Engineer: One aspartate, in a loop of this Methylobacteriaceae tail terminator, touches both chains of the antibody Fv.

The target is MPSKREQVIEAVAALVKAALPKAAHYRNEVKQRTIPTNGYVNVDDGDPGDPEVTLNPTTWIYEHELPVEVAANAYGTKTAEQRLDAMLQAIGGAVAADRTLGGLCDYLQVSAAATEPLTAEGAKVSRLAVVGITAVYGTTDPLN

The starting Fv is VH: EVTLKESGPALVKPTQTLTLTCTFSGFRLLFYRIGAGWIRQPPGKALEWLANIDKNGEKYYNPSLKNRLTISKDTSKNQVVLTMTNMDPVDTATYYCARADRRTFYVWGQGTMVTVSS VL: DIQMTQSPSSLSASVGDRVTITCLASEDIIYGVAWYQQKPGKAPKLLIYAAILLKSGVPSRFSGSGSGTDYTLTISSLQPEDFATYYCQQRRSYPLTFGGGTKVEIK

What surrounds that aspartate?

Analyst: It is D50, among other acidic residues and between two hydrophobic patches, around V130 and around P51, V53 and W60. Target residues have no prefix, while H: and L: mark the antibody's heavy and light chains, each numbered sequentially. All structures and outcomes here are predictions, so experiments might tell a different story.

Engineer: What does H:N56Y/H:Y106F/L:R91S do?

Analyst: Predicted affinity increases, and this mutant becomes the parent sequence. In CDR-H2, H:Y56 reaches E63 with a hydrogen bond the shorter asparagine lacks. H:F106 rests against D50, whereas the tyrosine only grazes D47. L:S91 gives up the arginine's salt bridges to D50 and E52, but L:R92 picks up E52. No single swap can take the credit.

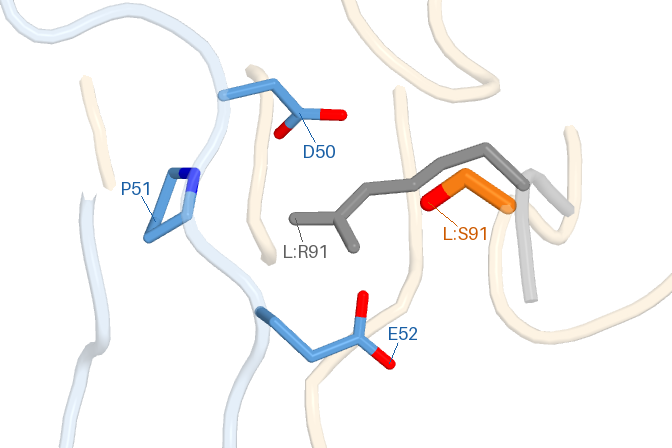
L:R91S beside D50, P51 and E52, with the old side chain gray, the new one orange and target residues blue. The close-ups each come from a single predicted structure, whose polar contacts are dashed; the text counts only contacts that most of the models share.

Engineer: And H:R28H/H:R102K/L:Y31M?

Analyst: Computed binding goes down sharply. In the parent sequence, H:R28 pairs with E116, H:R102 holds E52 and the D50 backbone, and L:Y31 lies against V53, T58 and W60. The mutant cannot be placed reliably, so weakening of those contacts is only an inference.

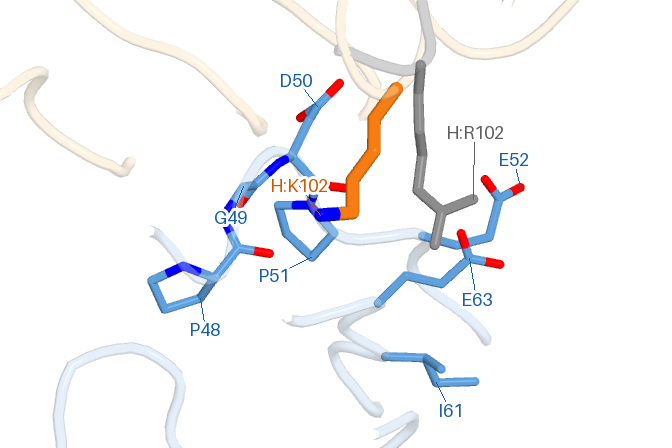
H:R102K, overlaid on the parent pose, near D50, E52 and E63.

Engineer: How about H:F31I/L:Y31P/L:Y49R?

Analyst: Predicted affinity is far lower, with no dependable pose. Three aromatic rings go at once: H:F31 from A114, E116 and V130, L:Y31 from the W60 patch, and framework residue L:Y49 from D50 and P51. Losing so much packing surface probably hurts.

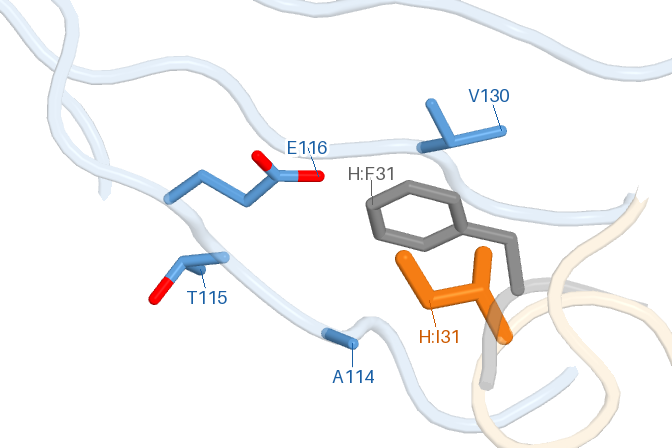
H:F31I, overlaid on the parent pose, near A114, E116 and V130.

Engineer: What happens with H:F31W/H:D101N/L:I30W?

Analyst: The modelled interface deteriorates badly, and its geometry is uncertain. Tryptophans may crowd the places where H:F31 meets V130 and L:I30 meets V53 and L55. The swap at H:D101, which touches G49 and D50, cannot be judged separately.

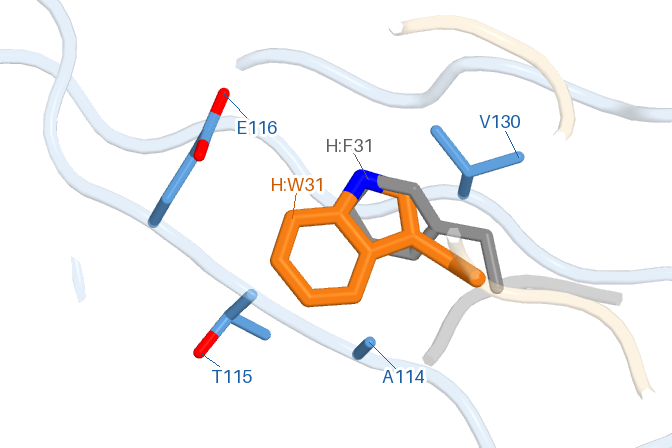
H:F31W with A114, T115, E116 and V130.

Engineer: What about H:D101S alone?

Analyst: Computed binding goes up, and the swap joins the parent sequence. This CDR-H3 serine keeps the G49 contact and the hydrogen bond to the D50 backbone, though it no longer packs against D50. The likely benefit is removing a negative charge from beside another.

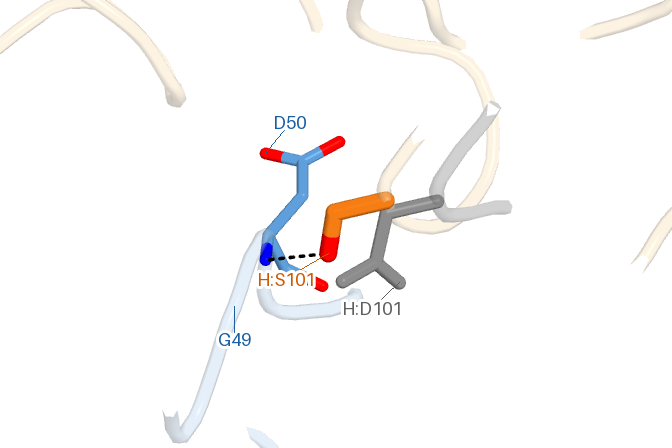
H:D101S beside G49 and D50.

Engineer: How does H:L29S/H:Y32K/H:I34V, all in CDR-H1, fare?

Analyst: Predicted affinity decreases steeply. Neither H:29 nor H:34 holds the target before or after, but lysine loses the tyrosine's packing against P67 and V130. H:F31 also leaves A114 and E116, and H:R28 trades E116 for D44, suggesting a displaced loop.

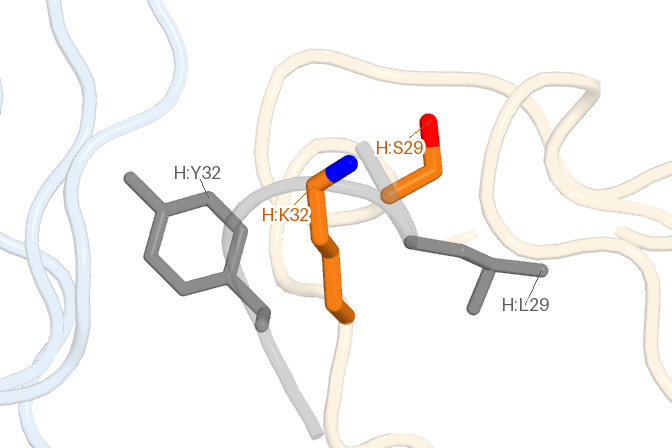
H:Y32K and H:L29S, with the old binder overlaid on the new pose.

Engineer: And H:L29S by itself?

Analyst: Predicted affinity is lower. The leucine has no stable target contact, and serine merely brushes A113, A114 and V130. Yet H:R28 loses E116, and H:F31 loses A114 and E116. The leucine probably supports the loop shape that positions these neighbours.

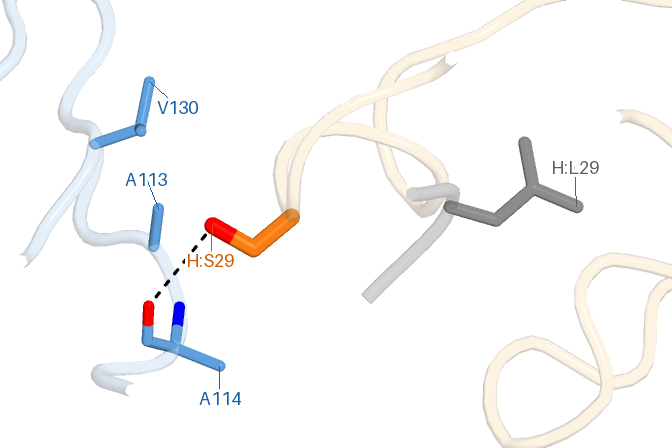
H:L29S near A113, A114 and V130, with the old binder overlaid on the new pose.

Engineer: What of H:L29S/H:I34V?

Analyst: Computed binding falls a long way, leaving no trustworthy pose. Neither original residue grips the target, so direct contacts don't explain it. Shrinking both may undermine the loop from within.

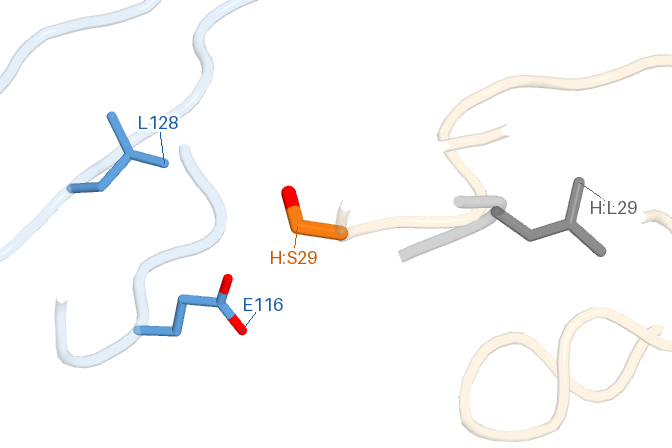
H:L29S, overlaid on the parent pose, near E116 and L128.

Engineer: Suppose the mutant is H:L29S/L:K55E/L:L96P.

Analyst: Predicted affinity is about unchanged, so the parent sequence stays. H:S29 skims D44, E69 and V130, while neither light-chain position engages the target. H:R99 gains a salt bridge to D47, but those from H:R28 to E116 and H:R103 to E52 disappear. The light-chain pair seems to offset the serine's cost.

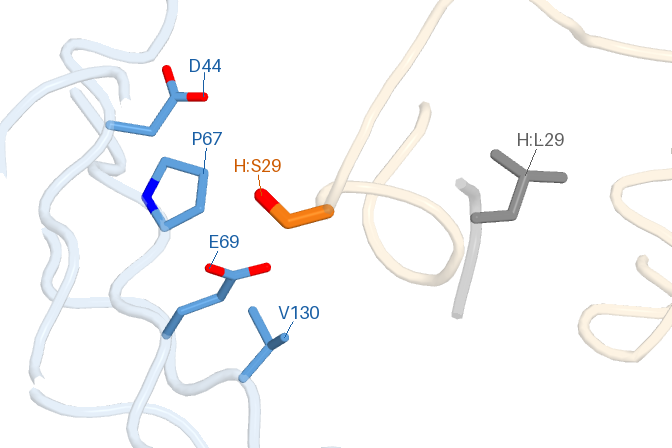
H:L29S near D44, E69 and V130, with the old binder overlaid on the new pose.

Engineer: And H:L29S/H:Y32K?

Analyst: The modelled interface deteriorates greatly. H:K32 again fails to replace the ring against P67 and V130, H:F31 slips off A114 and E116, and H:R28 moves to E69. The drop exceeds that from H:L29S alone, which suggests the tyrosine matters.

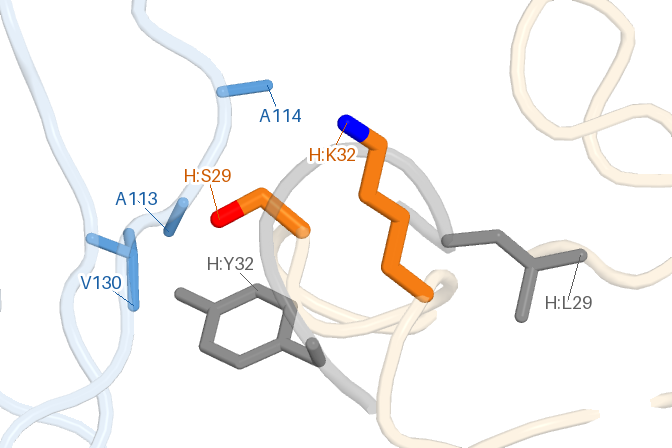
H:Y32K and H:L29S with A113, A114 and V130, the old binder overlaid on the new pose.

Engineer: What does H:S101Q give?

Analyst: Much lower predicted affinity. Serine fits close against G49 and the D50 backbone, where glutamine may be too long, although no reliable pose confirms that. Being neutral is evidently not enough here.

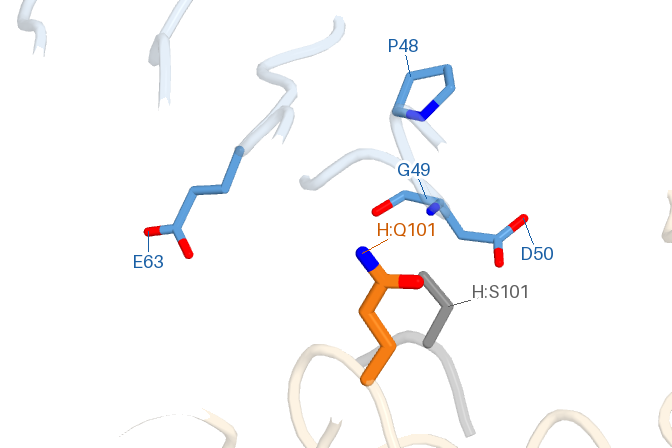
H:S101Q with P48, G49, D50 and E63.

Engineer: How about just L:K55E/L:L96P?

Analyst: Predicted affinity is higher, and both swaps enter the parent sequence. These CDR-L2 and CDR-L3 positions make no lasting target contact in either form, so the effect looks indirect. H:R99 gains D47 and H:F31 adds L128, while H:R103 and L:R92 lose their salt bridges to E52. The loops may settle differently, but the contacts don't reveal which swap is responsible.

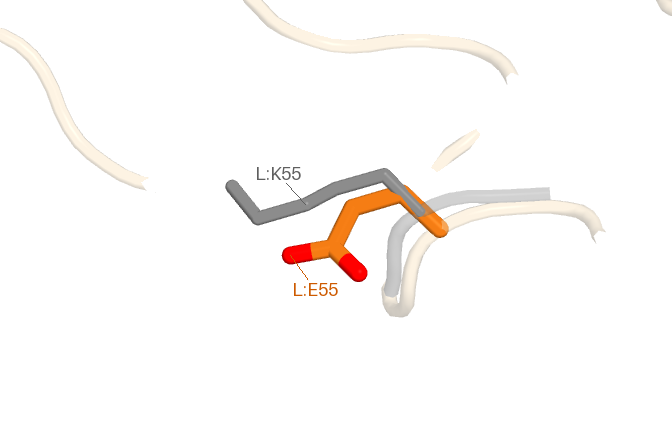
L:K55E, with no target residue close enough to draw.

Engineer: What comes of H:Y32F/H:S101D?

Analyst: Computed binding goes down. Phenylalanine keeps P67 and V130 and adds V131 and G132, but lacks the hydroxyl that bonds to E69. Aspartate returns a negative charge beside D50, and the H:R99 bridge to D47 is lost. Given the earlier serine result, the aspartate could explain the decline by itself.

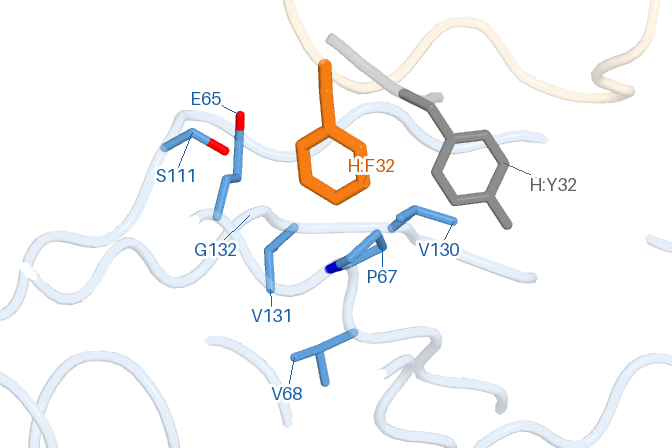
H:Y32F with P67, V130, V131 and G132.

Engineer: And H:Y56N/H:F106M/L:Y31K?

Analyst: Predicted affinity decreases. H:N56 loses the hydrogen bond to E63, H:M106 no longer rests on D50, and L:K31 retains V53 and W60 but not T58. L:R92 regains E52, apparently too little to compensate.

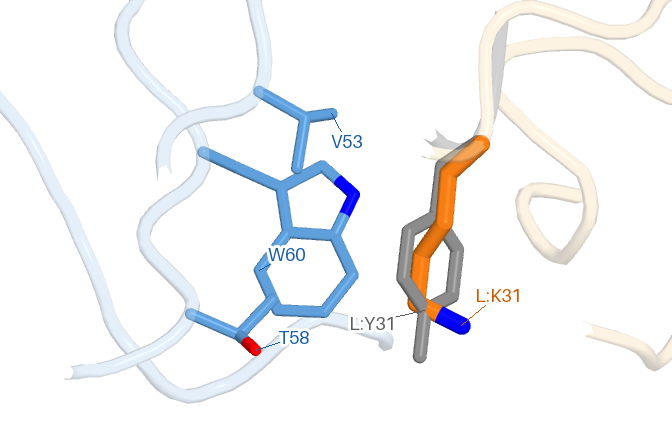
L:Y31K beside V53, T58 and W60.

Engineer: Which design comes out best overall?

Analyst: The one carrying H:N56Y/H:D101S/H:Y106F and L:K55E/L:R91S/L:L96P. Its interface is confidently modelled, and its predicted affinity is far higher than at the start.

Its sequence is VH: EVTLKESGPALVKPTQTLTLTCTFSGFRLLFYRIGAGWIRQPPGKALEWLANIDKYGEKYYNPSLKNRLTISKDTSKNQVVLTMTNMDPVDTATYYCARASRRTFFVWGQGTMVTVSS VL: DIQMTQSPSSLSASVGDRVTITCLASEDIIYGVAWYQQKPGKAPKLLIYAAILLESGVPSRFSGSGSGTDYTLTISSLQPEDFATYYCQQSRSYPPTFGGGTKVEIK

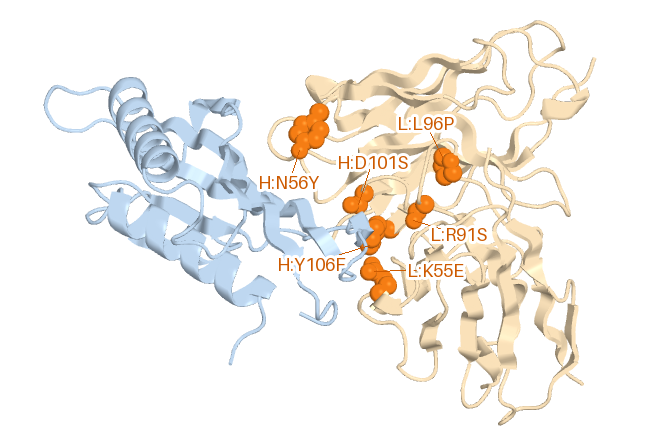
The final complex, with the target pale blue, the binder pale orange and side chains changed from the start as orange spheres.

Engineer: So what does this target want from a binder?

Analyst: The predictions favor surrounding D50 with a small, neutral H:S101, hydrogen bonds from H:R102 and H:T104, and the ring of H:F106. They also favor aromatics on both flanks: H:F31 and H:Y32 around V130, and L:Y31 and L:Y49, with aliphatic neighbours, over P51, V53 and W60. Outlying acids find partners, with H:R28 at E116, H:K55 at E65, H:Y56 at E63 and H:R99 at D47, while salt bridges to E52 appear dispensable. Many of these preferences rest on grouped swaps.

Away from the contacts, the predictions favor keeping H:L29 and the L:E55/L:P96 pair. They argue against an acid or a long side chain at H:101, lysine at H:32, stripping several rings together, and shrinking the residues that seem to support CDR-H1.